A helical surface that mixes acidic, nonpolar and uncharged polar side chains poses a chemical problem: a binder has to cover the greasy parts without leaving charges or hydrogen-bonding groups stranded. Here that surface belongs to an Hpt domain-containing protein from a Calditrichota bacterium, and the binder is a nanobody of 125 residues.

Target sequence: MEIQSILDREELFERLDNDYELLQELIEMFLEDYPSLVSEIESAVASKNSENLKIAAHTLKGSVGNFCAQGAFDAAFVLEQCGSKNDFSQIDVQLVQLRREMEQVETALKALAEEL

Starting nanobody: QVQLQESGGGLVQPGGSLRLSCAASGFNFARYTMGWFRQAPGKEREFVAASGLSRVGKNYADSVKGRFTISTDNAKNTVYLQMNSLNSGDTAVYYCAAKRASAFFLDDADDYYYWGQGTQVTVSS

Co-folded model of the target and the binder:
Amino acid sequence: MEIQSILDREELFERLDNDYELLQELIEMFLEDYPSLVSEIESAVASKNSENLKIAAHTLKGSVGNFCAQGAFDAAFVLEQCGSKNDFSQIDVQLVQLRREMEQVETALKALAEEL
Amino acid sequence: QVQLQESGGGLVQPGGSLRLSCAASGFNFARYTMGWFRQAPGKEREFVAASGLSRVGKNYADSVKGRFTISTDNAKNTVYLQMNSLNSGDTAVYYCAAKRASAFFLDDADDYYYWGQGTQVTVSS
């Protein structure tokens, strides 16, 4: 089993031109906002609403992309594809994976914010 | 509860100017990236301009750089698009849009959550 970085910090800092104040602002906004985005995904899954799932997952994908969080990005992308294809056959497994990735992103972002 | 309402469109001669306005309600500009998009008949919606977070600045489509300027009046919760040196290629419905504040993907319409109804700009020959 390999332990991988949750955030690609080198790419993240490069994209932001080392603007650590901007990064802290983005982290604060994300930590406040992301639970509602996950809740929208969960609601779309519960109602089997493929269009809402596609939209909510796409939105979360963009939000985690701000932080170069590849694992969370990929998990959101898989759910977005499930919505696009109206395919709920593996949805519980994919939700579990998303929740795991988001917990890791939250932990990593809090640790990063303390370093700044 | 974010609501966006565009105004200021109309008919203008080539080389002329217009200023579009987008009044927002239920909106905190510090939390959102504001953008302008446009859609000509028979074409896909395309990016025009966005105002990112304070340090990211402003981003413009290549076709409008130097001619268009995005700006805000925070006291009025209003974003503007000043359009100068207009030509027939600028004829379109112009949309104001908002998404959660970001440093990235400012030009991707799919990332914007809130949209106005649009205002028509027509540059007549």
């Amino acid at each position: 089993m390999e332990i991988q970085s949750i955030l690609d910090r080198e790419e993240l800092f490069e994209r932001l031109d080392n603007d650590y104040e901007l990064l802290q602002e983005l982290i604060e906004m994300f930590l406040e906002d992301y639970p509602s985005l996950v809740s929208e995904i969960e609601s779309a899954v519960a109602s089997k609403n493929s269009e809402n799932l596609k939209i909510a997952a796409h939105t979360l994908k963009g939000s985690v992309g701000n932080f170069c969080a590849q694992g969370a990005f990929d998990a959101a992308f898989v759910l977005e594809q499930c919505g696009s294809k109206n395919d709920f056959s593996q949805i519980d497994v994919q939700l579990v994976q998303l929740r795991r990735e988001m917990e890791q992103v939250e932990t990593a972002l809090k640790a990063l914010a303390e370093e700044l | 509860q974010v609501q966006l309402q565009e105004s200021g469109g109309g008919l203008v001669q080539p080389g002329g100017s217009l200023r579009l306005s987008c009044a927002a309600s239920g909106f905190n500009f510090a939390r959102y990236t504001m953008g302008w998009f446009r859609q000509a008949p028979g074409k896909e919606r395309e990016f025009v301009a966005a105002s990112g977070l304070s340090r990211v600045g402003k981003n413009y489509a290549d076709s409008v750089k130097g001619r268009f300027t995005i700006s805000t009046d925070n006291a009025k919760n209003t974003v503007y698009l000043q359009m100068n040196s207009l030509n027939s290629g600028d004829t379109a419905v112009y949309y104001c849009a908002a998404k959660r504040a970001s440093a990235f993907f400012l030009d991707d319409a799919d990332d914007y959550y809130y949209w106005g109804q649009g205002t028509q700009v027509t540059v007549s020959s």

All structures and binding outcomes here come from computation, and none is measured. Residues are numbered sequentially along each chain, not by an antibody scheme. Each mutant carries one replacement in the nanobody and is compared with the reference, the best design up to that point. The first reference is the starting nanobody, whose placement on the target is uncertain.

## Leucine 53 in CDR2

L53S would impair predicted recognition of the target: true? True, it is impaired. Neither the reference nor the mutant docks reliably, so contacts cannot explain the result. Serine offers much less nonpolar surface than leucine, which may matter. L53 stays.

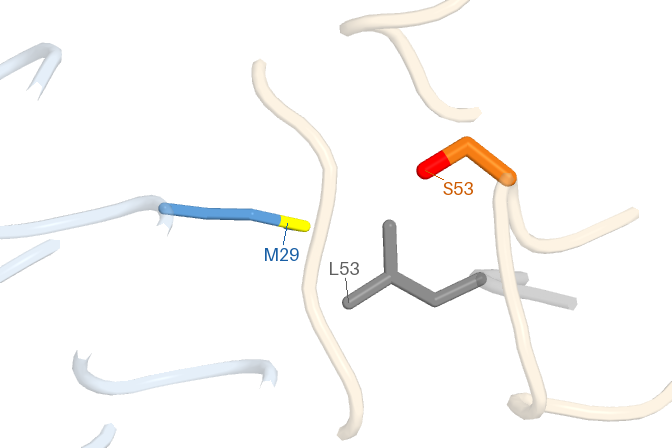
L53S near target M29, with the old binder laid onto the new pose; in the close-ups the old side chain is gray, the new one orange and target residues blue. Only one of the repeated predictions is pictured each time, with dashes for its possible hydrogen bonds; the discussion ignores those that don't recur across predictions.

## Arginine 55 in CDR2

What is the predicted effect of R55M on binding? Negative. Methionine keeps a long, flexible side chain but removes the positive charge. Both designs again lack a trustworthy placement, so no particular contact can be blamed. R55 stays.

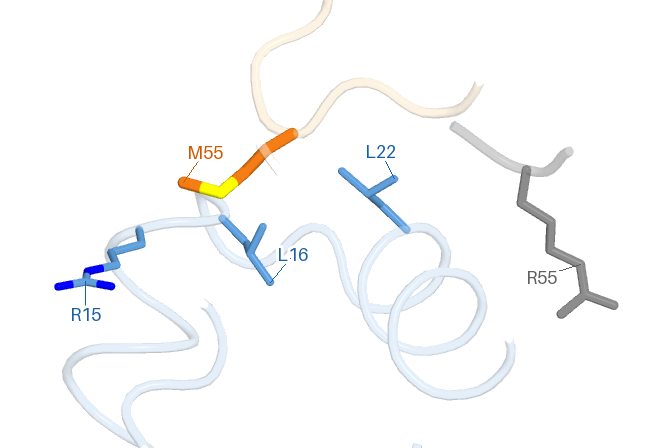
R55M near target R15, L16 and L22, with the old binder laid onto the new pose.

## Arginine 100 in CDR3

Is R100Y a predicted gain, loss or wash? A gain. Where the arginine design has no settled position, the mutant docks with Y100 against target D33, T59 and S63, hydrogen-bonding to D33. A rigid ring with a polar tip plausibly suits this partly polar patch. R100Y becomes the reference.

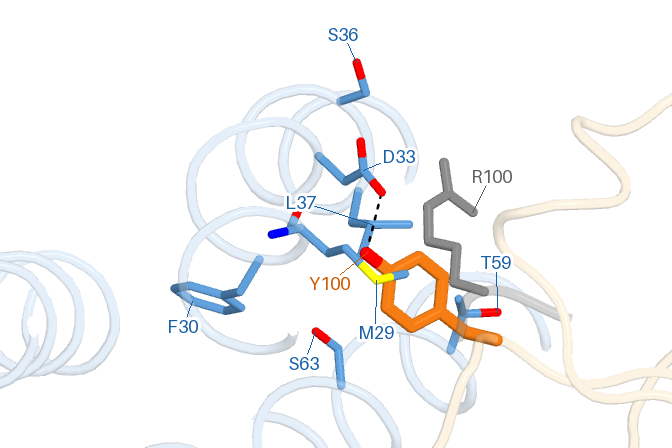
R100Y among target M29, F30, D33, L37, T59 and S63.

## Position 55 alongside Y100

How does predicted affinity respond to R55M in this reference? It holds about steady. R55 forms salt bridges with target D19 and E21 and lies against E21 and L22. Methionine keeps only the L22 contact, and the nanobody's V56 loses its own contact there. The salt bridges seem to add little net benefit in this background, perhaps because water competes for them. The reference keeps R55.

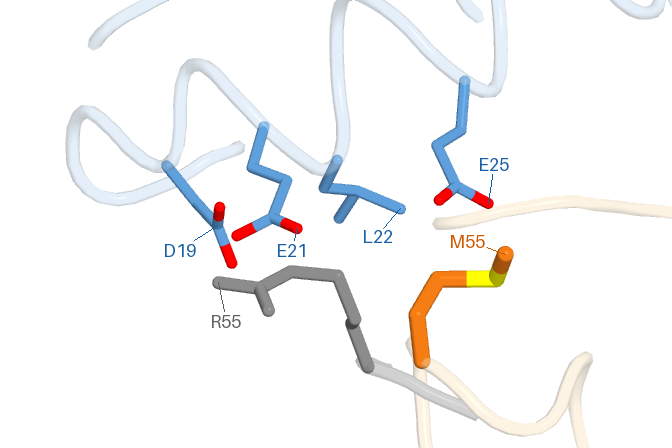
R55M beside target D19, E21, L22 and E25.

## Arginine 31 in CDR1

Would R31Y impair predicted recognition of the target? Yes, severely. R31 rests on target M29 and D33 and forms salt bridges with E32 and D33, whereas the tyrosine mutant has no dependable docked position. This acidic stretch of helix probably needs the positive charge, which tyrosine cannot supply. R31 stays.

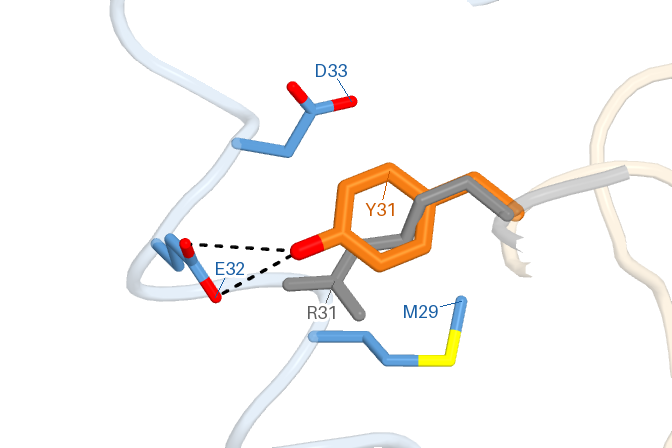
R31Y beside target M29, E32 and D33.

## Tyrosine 112 in CDR3

In a word or two, what is the predicted effect of Y112I? Strongly negative. Y112 makes no consistent contact with the target, yet with isoleucine the model can no longer place the nanobody reliably. Contacts do not explain this, though the ring may help hold CDR3 in shape. Y112 stays.

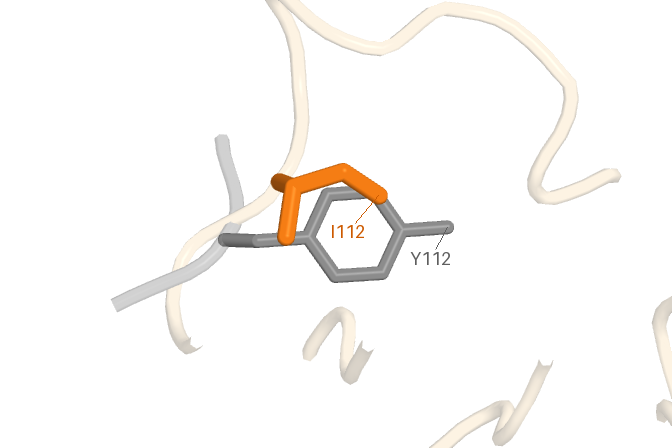
Y112I, with no target residue close enough to be drawn.

## Tyrosine 100 in CDR3

Gain, loss or wash: what is predicted for Y100W? A wash. Tryptophan keeps tyrosine's contacts with target D33, T59 and S63 and reaches L37, but gives up the hydrogen bond to D33. Added nonpolar contact may offset the lost bond, and either aromatic ring appears to fit. The reference keeps Y100.

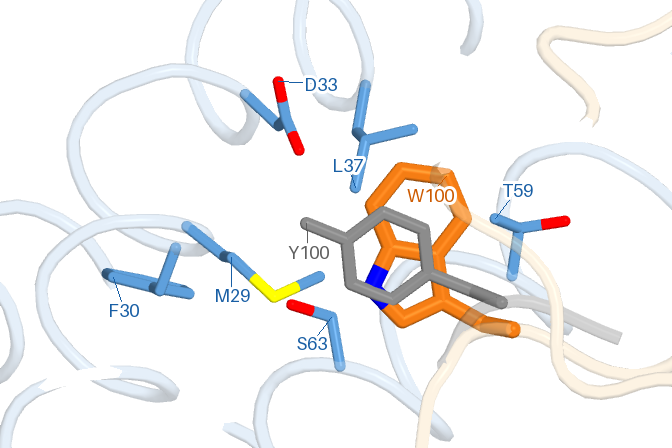
Y100W among target M29, F30, D33, L37, T59 and S63.

## Alanine 103 in CDR3

What happens to predicted affinity with A103Q? It falls. A103 hydrogen-bonds through its backbone to target N66, while the glutamine mutant's placement is uncertain. A backbone bond draws the loop close to the target, so a longer side chain may be hard to accommodate. A103 stays.

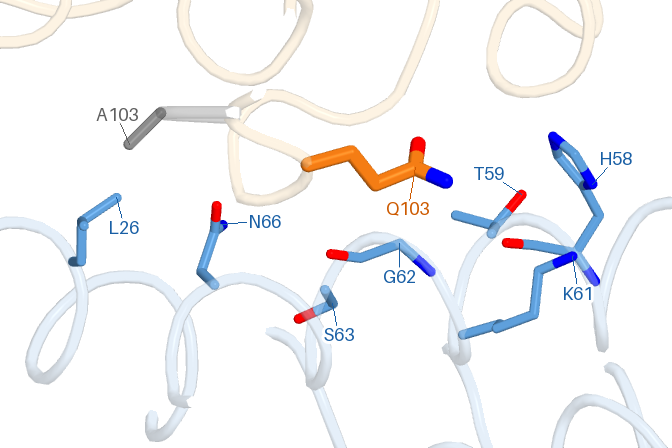
A103Q, with the mutant laid onto the reference pose, near target L26, H58, T59, S63 and N66.

## Aspartate 110 in CDR3

D110L would impair predicted recognition: true? Not true; it stays about level. Aspartate only grazes target H58, and leucine does the same. Trading a charge for a nonpolar group seems to matter little this far toward the rim. The reference keeps D110.

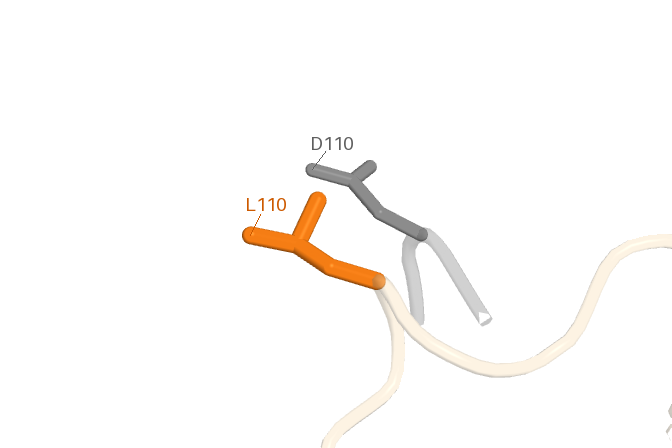
D110L, with no target residue close enough to be drawn.

## Tyrosine 113 in CDR3

What is the predicted effect of Y113S on binding? Strongly positive. Tyrosine leans on target I55 and H58, whereas serine hydrogen-bonds to H58 and T59. The nanobody's Y100 also loses its contact with T59. A small hydroxyl side chain probably lets the loop settle against these polar groups in a way the bulky ring prevents. Y113S joins R100Y in the reference.

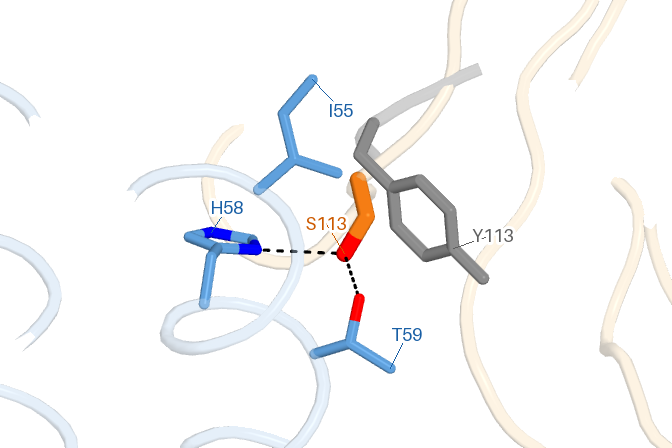
Y113S beside target I55, H58 and T59.

## Position 100 alongside S113

Is the reversion Y100R a predicted gain, loss or wash? A large loss. In this reference, Y100 hydrogen-bonds to target D33 and the backbone of M29, and sits against D33 and S63. Arginine gives up the M29 and S63 contacts. It lies along D33, L37 and T59, forms salt bridges with D33 and E40, and hydrogen-bonds to S36.

Elsewhere, the nanobody's R31 loses its close fit against D33, and R55 loses its contact and salt bridge with E21. The arginine apparently finds charged partners at the expense of the wider interface. Y100 stays.

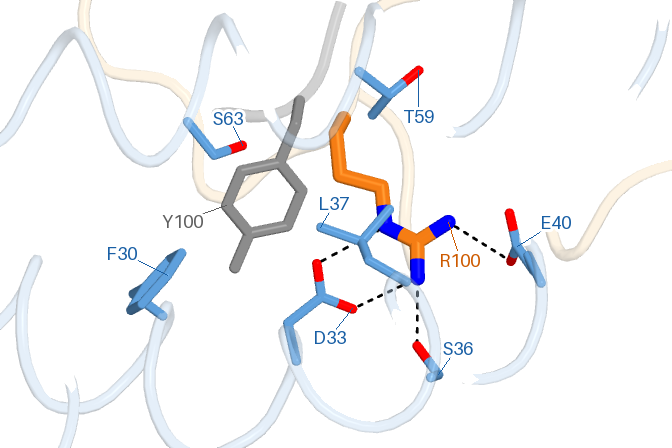
Y100R among target F30, D33, S36, L37, E40, T59 and S63.

## Serine 102 in CDR3

Which way does predicted affinity move with S102N? It falls. Serine hydrogen-bonds to target N66, while asparagine merely rests against it. The nanobody also loses the A101 backbone bond to N66, the Y100 bond to the M29 backbone, and the close fit of R55 against E21. The larger side chain probably nudges the loop out of position. S102 stays.

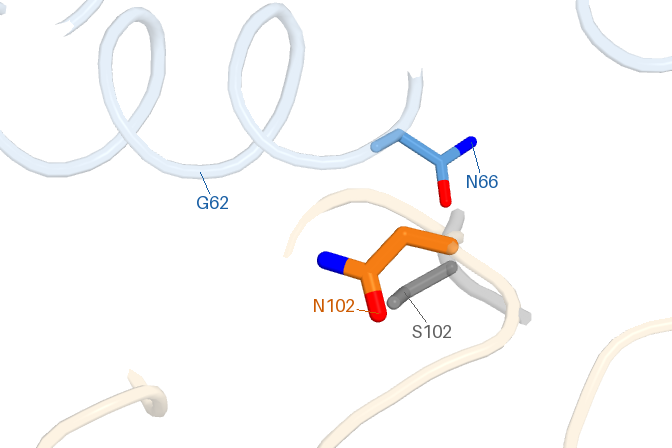
S102N beside target G62 and N66.

## Alanine 101 in CDR3

Would A101S impair predicted recognition? No, it remains about the same. Both residues hydrogen-bond to target N66 through the backbone. The nanobody's R31 gains a bond to the M29 backbone, while S102 loses its bond to N66 and F105 its contact with R15. These shifts may roughly cancel. The reference keeps A101.

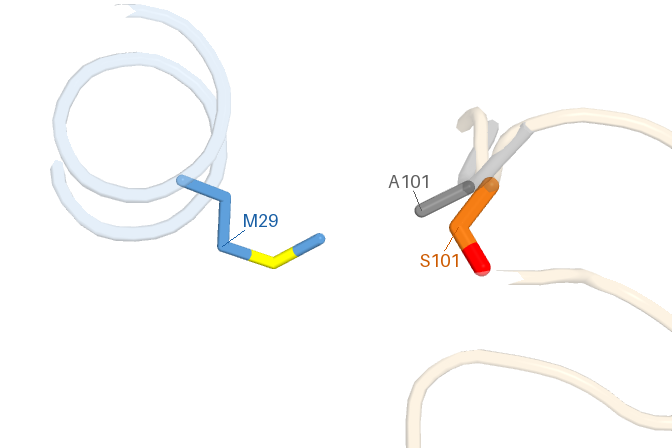
A101S near target M29.

## Position 110 alongside S113

What is the predicted effect of D110E? Neutral. In this reference D110 hydrogen-bonds to target H58 through its backbone, and glutamate does likewise. As with leucine earlier, the side chain appears to matter little. D110 stays.

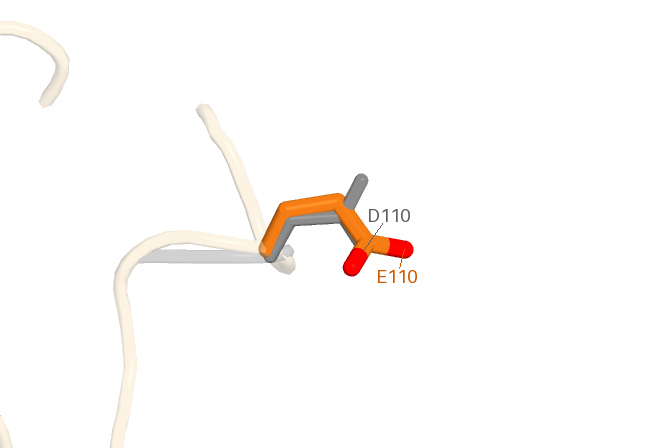
D110E, with no target residue close enough to be drawn.

## Phenylalanine 104 in CDR3

Does F104E come out as a predicted gain, loss or wash? A gain. Phenylalanine touches target R15, L16 and N66. Glutamate keeps only the R15 contact, and the nanobody's S102 loses its bond to N66, so the contacts alone do not explain the improvement. A negative charge near R15 may help, although the model shows no salt bridge. F104E is carried into the reference.

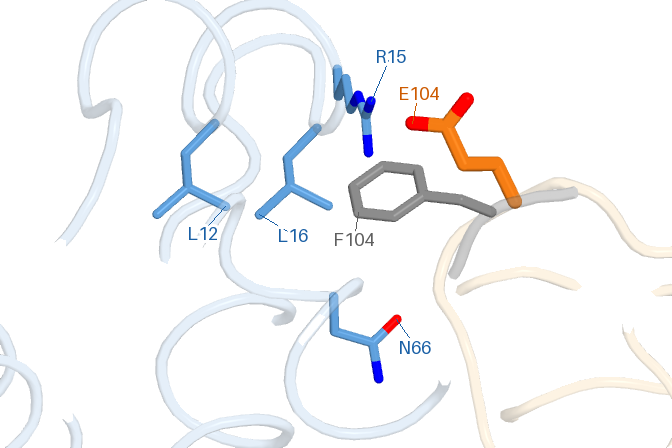
F104E beside target L12, R15, L16 and N66.

## Position 103 alongside E104

How does predicted affinity change with A103I? It falls. Isoleucine preserves alanine's backbone bond to target N66 and adds a contact with L16, but the nanobody's Y100 loses its bond to the M29 backbone. Since glutamine also fares worse here, extra bulk is a likelier cause than polarity. A103 stays.

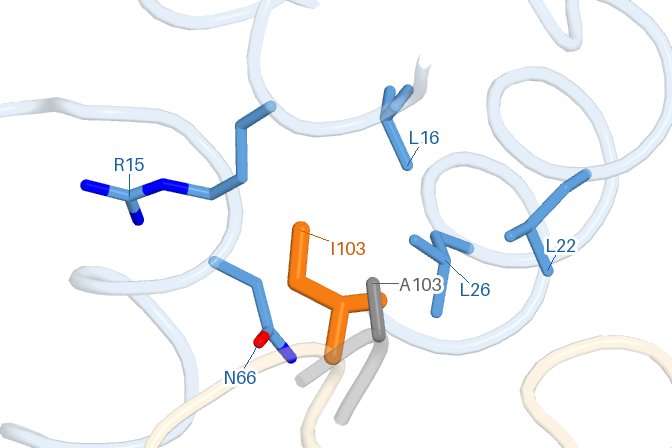
A103I among target R15, L16, L22, L26 and N66.

## What the target wants

The best design overall is R100Y+F104E+Y113S. Its predicted binding is far better than the starting nanobody's, and its interface is modelled with confidence.

Final nanobody: QVQLQESGGGLVQPGGSLRLSCAASGFNFARYTMGWFRQAPGKEREFVAASGLSRVGKNYADSVKGRFTISTDNAKNTVYLQMNSLNSGDTAVYYCAAKYASAEFLDDADDYSYWGQGTQVTVSS

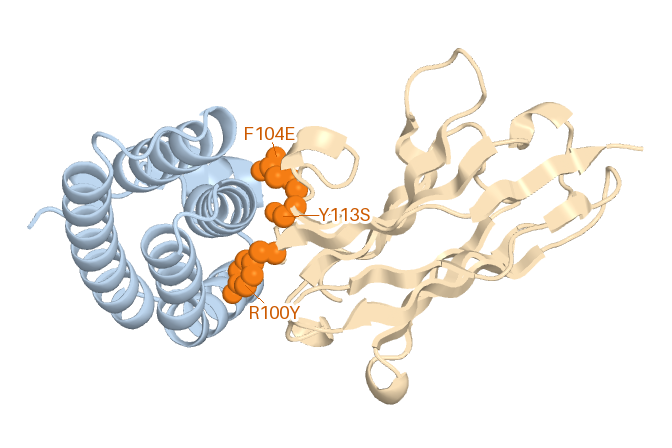
The final complex, with the target pale blue, the binder pale orange and the side chains that differ from the start as orange spheres.

The predictions favor a positive side chain at nanobody position 31, facing target E32 and D33, and an aromatic ring at 100, against D33, L37 and S63. They favor a small hydrogen-bonding residue at 113 for target H58 and T59, and glutamate over phenylalanine at 104, next to R15. Positions 101 to 103 do well with small side chains, which probably let the backbone approach target N66.

Nonpolar cover comes from the nanobody's L53 on target L26 and M29, V56 on L22, and Y114 on I55, though V56 and Y114 are untested. R55 pairs with target D19 and E21, but its value depends on the background. Position 110 tolerates both acidic and nonpolar side chains.

The predictions argue against arginine at 100, tyrosine at 31 or 113, added bulk at 102 or 103 and, less certainly, serine at 53. They also favor keeping Y112, even though it has no lasting contact with the target.